# Fitting a nanobody to the mixed surface of a thioesterase domain

This site asks a binder to satisfy charges of both signs while accommodating the aromatic side chains that lie among them, across a stretch of strands and adjoining loops. The target is a thioesterase domain-containing protein from Acidaminococcaceae, and the binder is a nanobody. All structures and binding effects here are computed, so read them as predictions rather than measurements.

Target sequence: MNKTECLQLLKKFEGSTFIEYCGLKLEDADCGWVRASMPVKEEITNPFGFIHGGAIATLIDTTGGIVCWTVGCKVCTLNLSTSFMDNVKVGHTVFAEANVTCKTNHVIFTEVKVFSDTGDILARGNATMYIVGAYDKIPPRW

Starting nanobody: QVQLQESGGGLVQPGGSLRLSCAASGTNFKNNNMGWYRQAPGKERELVASITSSGSTKYAESVEGRFTISRDNVKNTLYLQMNSLKPEDTAMYYCRDHETRSWGQGTQVTVSS

Folding the sequences together gives this model.
């Protein structure tokens, strides 16, 4: 996708019920790149009031998938690997930046960085995405 | 061992400009989110500006439009261009590596008439 098409993707994005429940929002996109945010709500915390590791993994999986749309591909998750480095409490907002690192005929490799509203790293993820179809007939740029 | 070395602070008149630099070593600078913080006497250290490894920026409301954060991934150096300086910008300015959570020693910026 070019930048204009990626911005249209942001305007048209409608999350699933689960994604809406988590409060994930797309902030910005370009070809092979996406930025998202997710407020740390009580509903997605662990028993100590910190964002649940599963919610961070959801952010990584979702942005790792959406970033593949920006290079013209519908995907499903083949592998998700997450390193948790720190955490934040309810009331903070977490951010993710996802990048396509490699695209083959069948698989897209992505990297995702998750950081706090102050910029401190919280997690890094790698997502391996299996290509299941074309997304909106976008010309390949990769 | 991570080392962050700030420079470029000094005394400047209101309305003036300064450019701060932070040289980073012992860290994977180009892959790390970086930030500038400041601390005035008697106040808590506060975020001034941040920049991700991908170049996305965020600014405190008090400095937006006046300050510009940037990075040089070849020189492993973080910058803060400060324009239209005000007396309330007087503080010790710190570089932070958001991956390693490391701090520099700081550089003093003083804006006085």
């Amino acid at each position: 996708m070019n930048k204009t098409e990626c911005l249209q993707l942001l305007k048209k994005f409608e999350g699933s019920t689960f994604i809406e429940y988590c409060g994930l929002k797309l902030e910005d996109a370009d070809c092979g790149w996406v930025r998202a945010s997710m407020p740390v709500k009580e509903e997605i915390t662990n028993p100590f009031g910190f964002i649940h590791g599963g919610a961070i993994a959801t952010l990584i999986d979702t942005t790792g998938g959406i970033v593949c749309w920006t290079v013209g591909c519908k995907v499903c998750t083949l592998n998700l690997s997450t390193s948790f480095m720190d955490n934040v409490k309810v009331g903070h907002t977490v951010f993710a930046e996802a990048n396509v690192t490699c695209k083959t005929n069948h698989v897209i490799f992505t990297e995702v960085k998750v950081f706090s509203d102050t910029g401190d790293i919280l997690a890094r993820g790698n997502a391996t995405m299996y290509i299941v179809g074309a997304y909106d007939k976008i010309p390949p740029r990769w | 061992q991570v080392q962050l070395q700030e420079s470029g602070g000094g005394l400047v008149q209101p309305g003036g400009s300064l450019r701060l630099s932070c040289a980073a070593s012992g860290t994977n600078f180009k892959n790390n989110n970086m930030g500038w913080y400041r601390q005035a006497p008697g106040k808590e250290r506060e975020l001034v500006a941040s920049i991700t490894s991908s170049g996305s920026t965020k600014y405190a409301e008090s400095v937006e439009g006046r300050f510009t954060i940037s990075r040089d991934n070849v020189k492993n150096t973080l910058y803060l261009q400060m324009n239209s300086l005000k007396p309330e910008d007087t503080a010790m300015y710190y570089c932070r590596d958001h991956e390693t959570r490391s701090w520099g020693q700081g550089t003093q910026v003083t804006v006085s008439s």

Numbering is sequential along each chain, with no antibody scheme. Each variant is built on, and compared with, the best design so far, called the template.

## CDR3 and the charges around it

One would expect the Glu99 to Asp variant to bind about as tightly as the template, which stays unchanged. In CDR3, Glu99 rests against target Ile121 and forms a salt bridge with Arg124. The shorter Asp keeps both contacts and also pairs with target Lys113, for no apparent net gain.

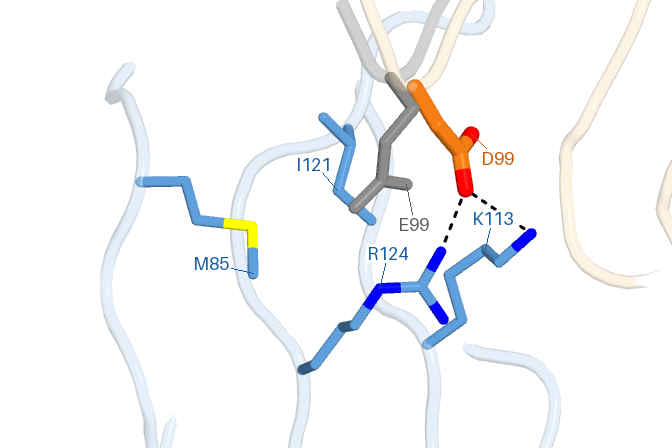
Glu99 to Asp, with the old side chain gray, the new one orange, and target Met85, Lys113, Ile121 and Arg124 blue. Dashes in these pictures mark polar contacts in a single prediction; only those that persist from model to model count as bonds in the text.

With Asn33 to Ser, Ser56 to Thr and Arg101 to Tyr, predicted binding comes out weaker. In the template, Asn33 and Ser56 hydrogen-bond to target Lys113 and Glu97 respectively, while Arg101 pairs with target Asp86. The variant cannot be placed reliably, so which change matters is unknown.

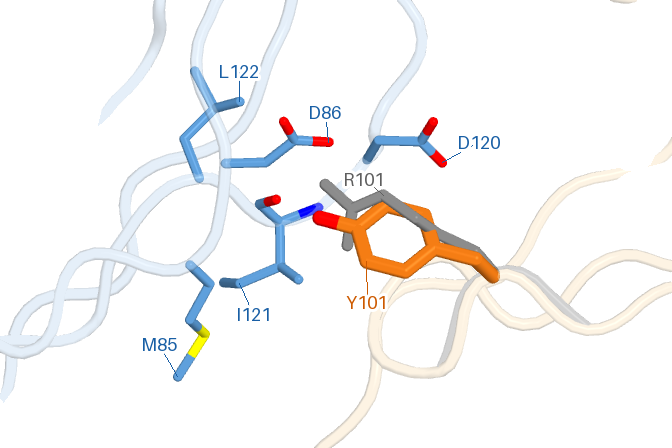
Arg101 to Tyr, overlaid on the template's pose, near target Asp86, Asp120 and Ile121.

Consider Arg101 to Lys. Predicted affinity rises, and this becomes the template. Lys keeps the salt bridge to target Asp86 and the packing against Asp86 and Asp120, but drops a hydrogen bond to the Ile121 backbone. These contacts do not explain the gain.

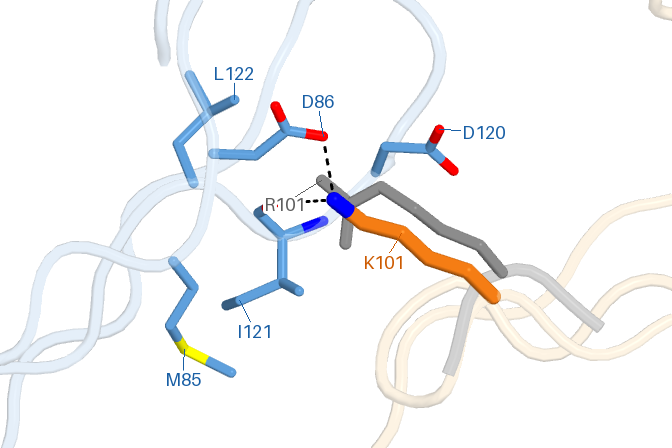
Arg101 to Lys beside target Asp86, Asp120 and Ile121.

His98 to Ala is expected to tighten binding, and it is carried forward. Histidine lies against target Gly119 and Asp120 and hydrogen-bonds to the latter. Alanine retains only the Asp120 packing and a backbone-to-backbone hydrogen bond with target Ile121. Perhaps fitting a ring against this loop costs more than its hydrogen bonds repay.

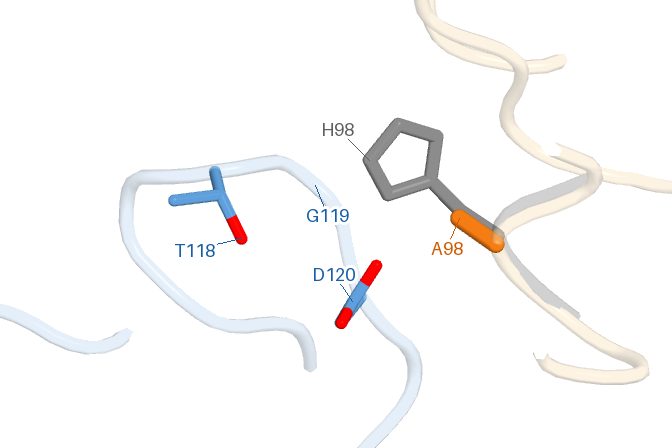
His98 to Ala against target Thr118, Gly119 and Asp120.

## CDR1 and the polar contacts on either side

With Asn32, Asn33 and Lys101 all changed to Tyr, modelled binding comes out far weaker. Binder Asn32 only grazes the target, but Asn33 hydrogen-bonds to target Lys113 and the Gly119 backbone, and Lys101 pairs with target Asp86. No dependable pose emerges. Crowding and the lost charge are both plausible causes.

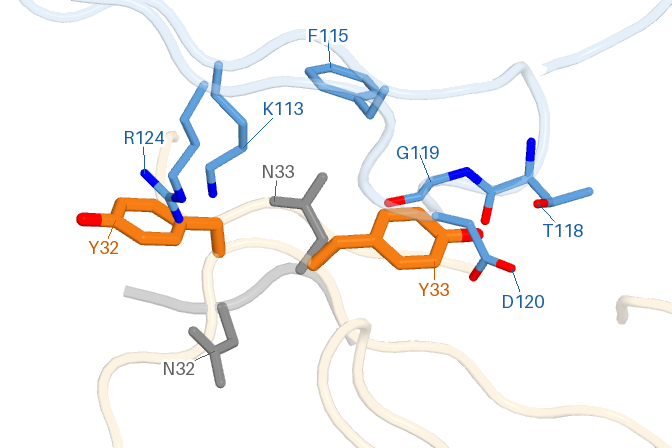
Asn32 to Tyr and Asn33 to Tyr, overlaid on the template's pose, near target Lys113, Gly119 and Arg124.

Take Asn31 to Asp in CDR1. Computed affinity is essentially unchanged, and Asn stays. Both residues hydrogen-bond to target Lys113 and Arg124 through their backbone, which probably explains why a negative side chain adds little even near two basic residues.

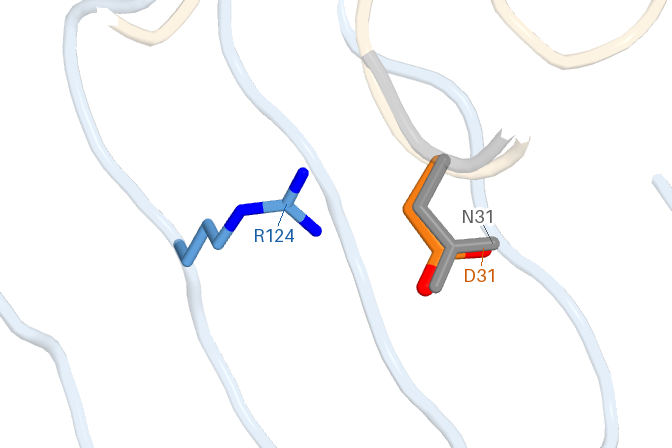
Asn31 to Asp beside target Arg124.

One would expect the variant with Ser56 to Asn and Lys101 to Leu to bind much more weakly. The template's Ser56 hydrogen-bonds to target Arg35 and Glu97, and leucine cannot replace the lysine's salt bridge to target Asp86. Without a trustworthy model of the complex, neither substitution can be singled out.

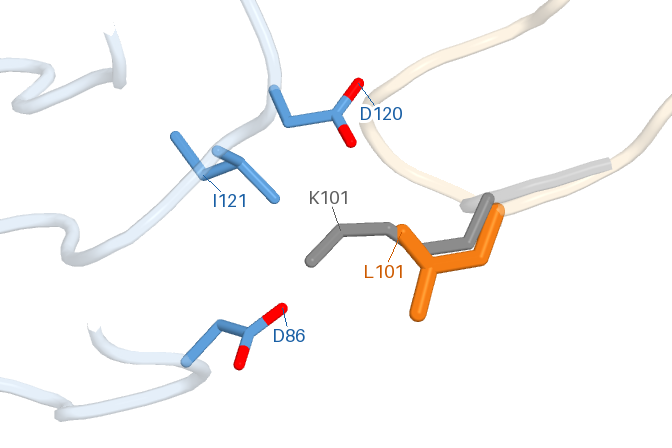
Lys101 to Leu, overlaid on the template's pose, near target Asp86, Asp120 and Ile121.

With Asn31 to Leu, Asn33 to Ile and Ser56 to Arg, predicted binding is far weaker, and the binder's placement is uncertain. Isoleucine lacks the hydrogen-bonding amide of Asn33, while Arg56 would bring a long cation close to target Arg35. Either could contribute.

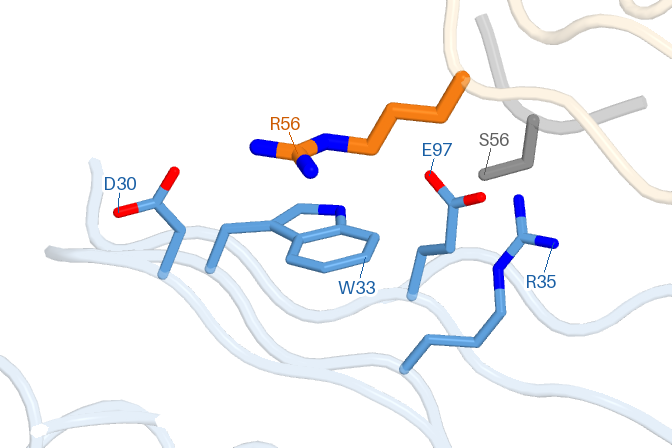
Ser56 to Arg near target Trp33, Arg35 and Glu97.

## The target's Asp120 loop and neighbouring strands

Consider Arg96 to Asn, at the base of CDR3. Predicted affinity falls sharply, and no convincing pose is found. Arg96 forms a salt bridge with target Asp120 that a short, neutral amide cannot reproduce, so this pair looks like an anchor.

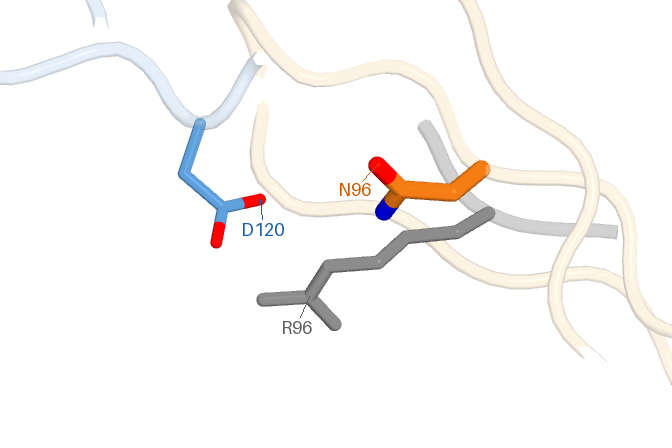
Arg96 to Asn beside target Asp120.

A variant combining Ser50 to Thr, Ser54 to Thr and Ala98 to Leu is expected to bind far more weakly. Position 50 still just brushes target Thr118, and Thr54 keeps the hydrogen bond to target Glu97 while adding contact with Trp33. Leu98 adds packing against target Gly119, but binder Lys101 loses its packing against Asp120. Bulk at 98 may strain the fit, although this variant does not isolate it.

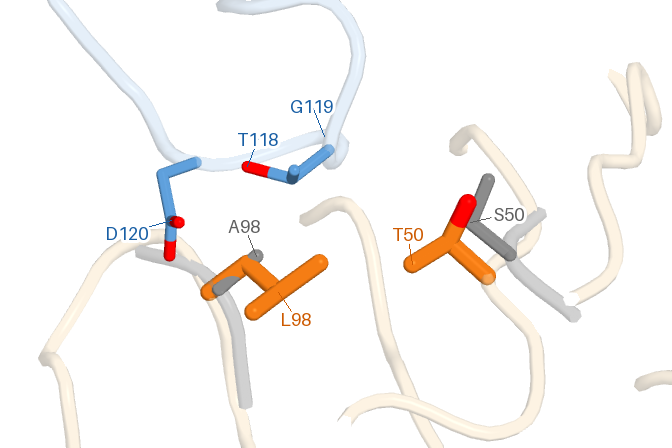
Ala98 to Leu and Ser50 to Thr around target Thr118, Gly119 and Asp120.

With Ser54 to Ala in CDR2, computed binding comes out about equal, so the template keeps Ser. A hydrogen bond to target Glu97 gives way to nonpolar contact with Trp33, apparently an even trade.

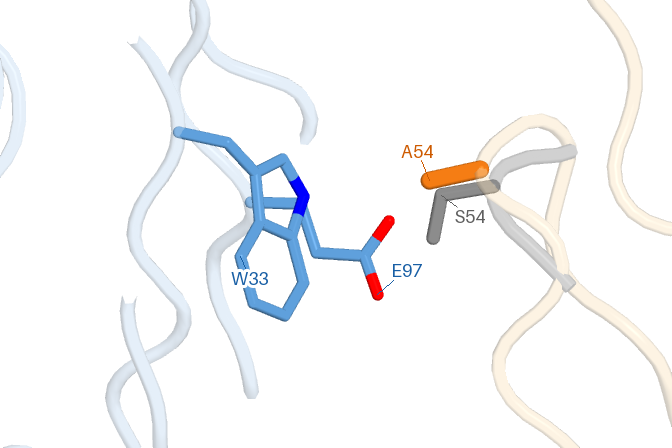
Ser54 to Ala near target Trp33 and Glu97.

Now take Asn33 to Glu. Modelled affinity is greatly lowered, with no reliable bound arrangement. An acid near target Lys113 sounds attractive, but Asn33 also hydrogen-bonds to the target's Gly119 backbone. Glutamate is longer, cannot donate a hydrogen bond from its side chain, and may be repelled by target Asp120.

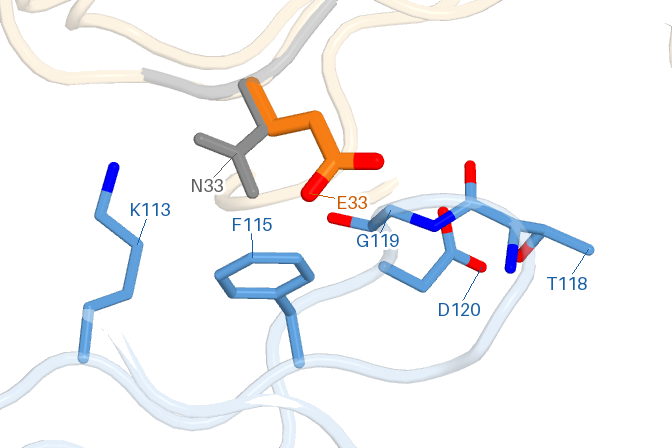
Asn33 to Glu, overlaid on the template's pose, near target Lys113, Gly119 and Asp120.

## The CDR2 and CDR3 flanks

One would expect Ser56 to Tyr together with Glu99 to Asp to bind more tightly, and both enter the template. Position 56 exchanges hydrogen bonds with target Arg35 and Glu97 for packing against Arg35 and Phe95. Asp99 pairs with target Lys113 as well as Arg124, but leaves Ile121.

Elsewhere, binder Asn31 and Ser53 lose hydrogen bonds to target Arg124 and Lys113 respectively, and binder Lys101 shifts its packing from target Asp120 to Asp86. Asp99 alone is neutral in the starting design, which points toward the tyrosine, though the background has since changed.

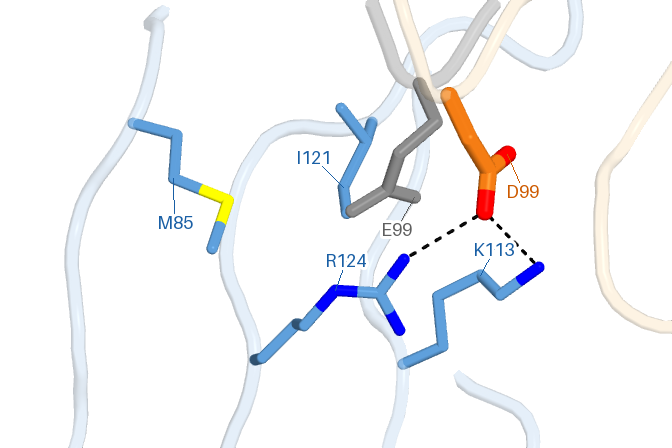
Glu99 to Asp among target Met85, Lys113, Ile121 and Arg124.

With Ala98 to Tyr, predicted binding comes out far weaker, and the complex cannot be modelled with confidence. Alanine sits against target Asp120, its backbone bonded to that of Ile121. A large ring probably has no room there, in keeping with the histidine and leucine results.

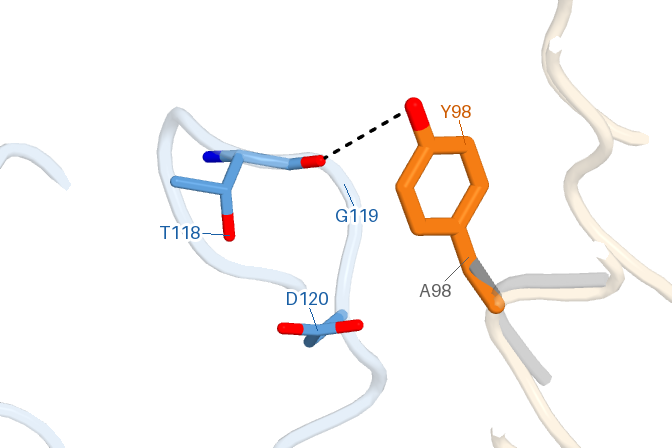
Ala98 to Tyr beside target Thr118, Gly119 and Asp120.

Consider Ser50 to Ala, Lys58 to Ile and Lys101 to Phe. Computed affinity is raised, and all three are kept. Position 50 remains marginal, now skimming target Gly119. Ile58 trades a hydrogen bond with the target's Asp117 backbone for packing against Phe95 and Phe115. Phe101 gives up the Asp86 salt bridge and the Ile121 backbone bond to lie against target Met85.

The surroundings adjust too. Binder Tyr37 gains a hydrogen bond to the target's Thr118 backbone, and Asp99 regains contact with Ile121. Binder Asn33 loses its bond to Gly119, and Ala98 loses its contacts with Asp120 and Ile121. Burying nonpolar surface on both flanks plausibly outweighs these losses, but no single substitution can take the credit.

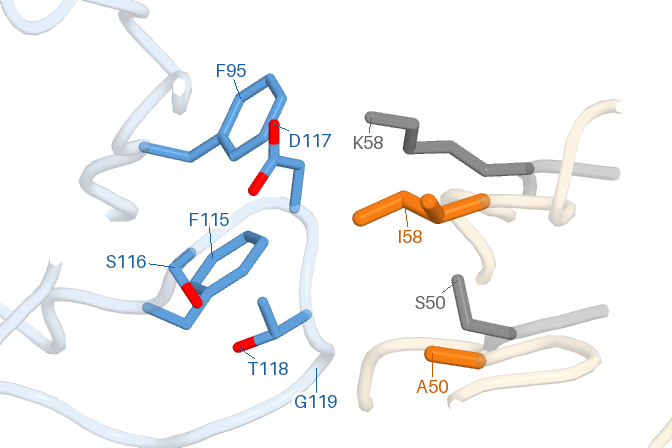
Lys58 to Ile and Ser50 to Ala near target Phe95, Phe115, Asp117 and Gly119.

The variant with Tyr56 to Lys, Ile58 to Met and Phe101 to Arg is expected to bind much more weakly. Tyr56 covers target Arg35, Phe95 and Phe115, whereas Lys56 hardly reaches the target. Met58 still contacts both phenylalanines and adds target Asp117. Arg101 replaces packing against target Met85 with backbone hydrogen bonds and the Asp86 salt bridge. The added polar contacts seem unable to repay the lost aromatic packing.

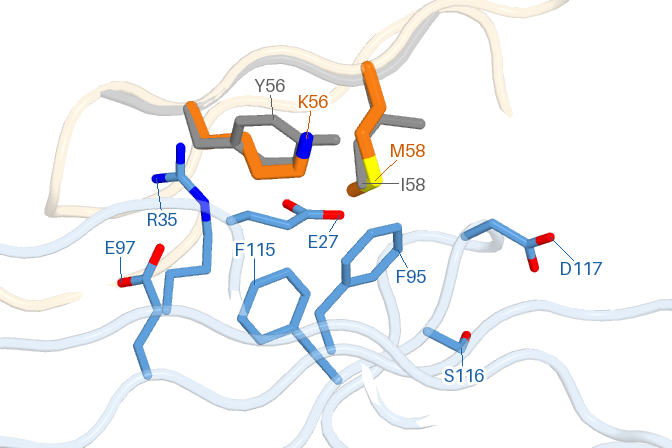
Tyr56 to Lys and Ile58 to Met near target Arg35, Phe95, Glu97 and Phe115.

With Asn31 to Asp, Tyr56 to Glu and Ile58 to Ser, modelled binding comes out far weaker, without a credible pose. Asp31 alone is tolerated in an earlier template, so the likelier cause is removing both side chains that cover target Phe95 and Phe115.

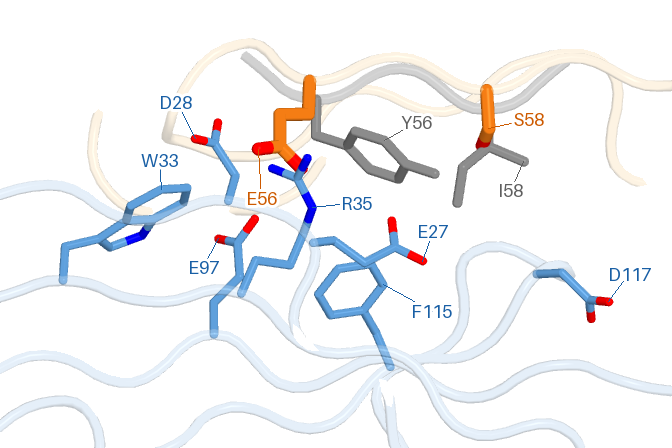
Tyr56 to Glu and Ile58 to Ser, overlaid on the template's pose, near target Arg35, Glu97 and Phe115.

## The whole interface

The best design carries Ala50, Tyr56, Ile58, Ala98, Asp99 and Phe101. It is predicted to bind far better than the starting nanobody, and its interface is modelled with confidence.

Final sequence: QVQLQESGGGLVQPGGSLRLSCAASGTNFKNNNMGWYRQAPGKERELVAAITSSGYTIYAESVEGRFTISRDNVKNTLYLQMNSLKPEDTAMYYCRDADTFSWGQGTQVTVSS

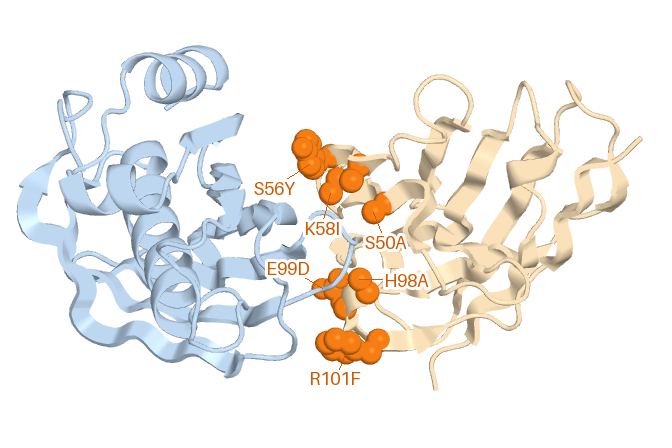
The final complex, with the target pale blue, the binder pale orange, and side chains that differ from the start as orange spheres.

The predictions favor a polar centre with nonpolar packing on either side. In the centre, the binder does best with Arg96 opposite target Asp120, the neutral amide of Asn33 at target Lys113, and an acid at 99 facing target Arg124. Binder Thr52 and Ser54 hydrogen-bond to target Glu97, although position 54 also accepts alanine.

On the flanks, the models prefer an aromatic residue at 56 and a hydrophobic one at 58 over target Phe95 and Phe115. Phe101 against target Met85 suits that combination, but is never tested alone. The predictions argue against bulk at 98, glutamate at 33, removing Arg96, and swapping the packing pair at 56 and 58 for charged or small polar side chains.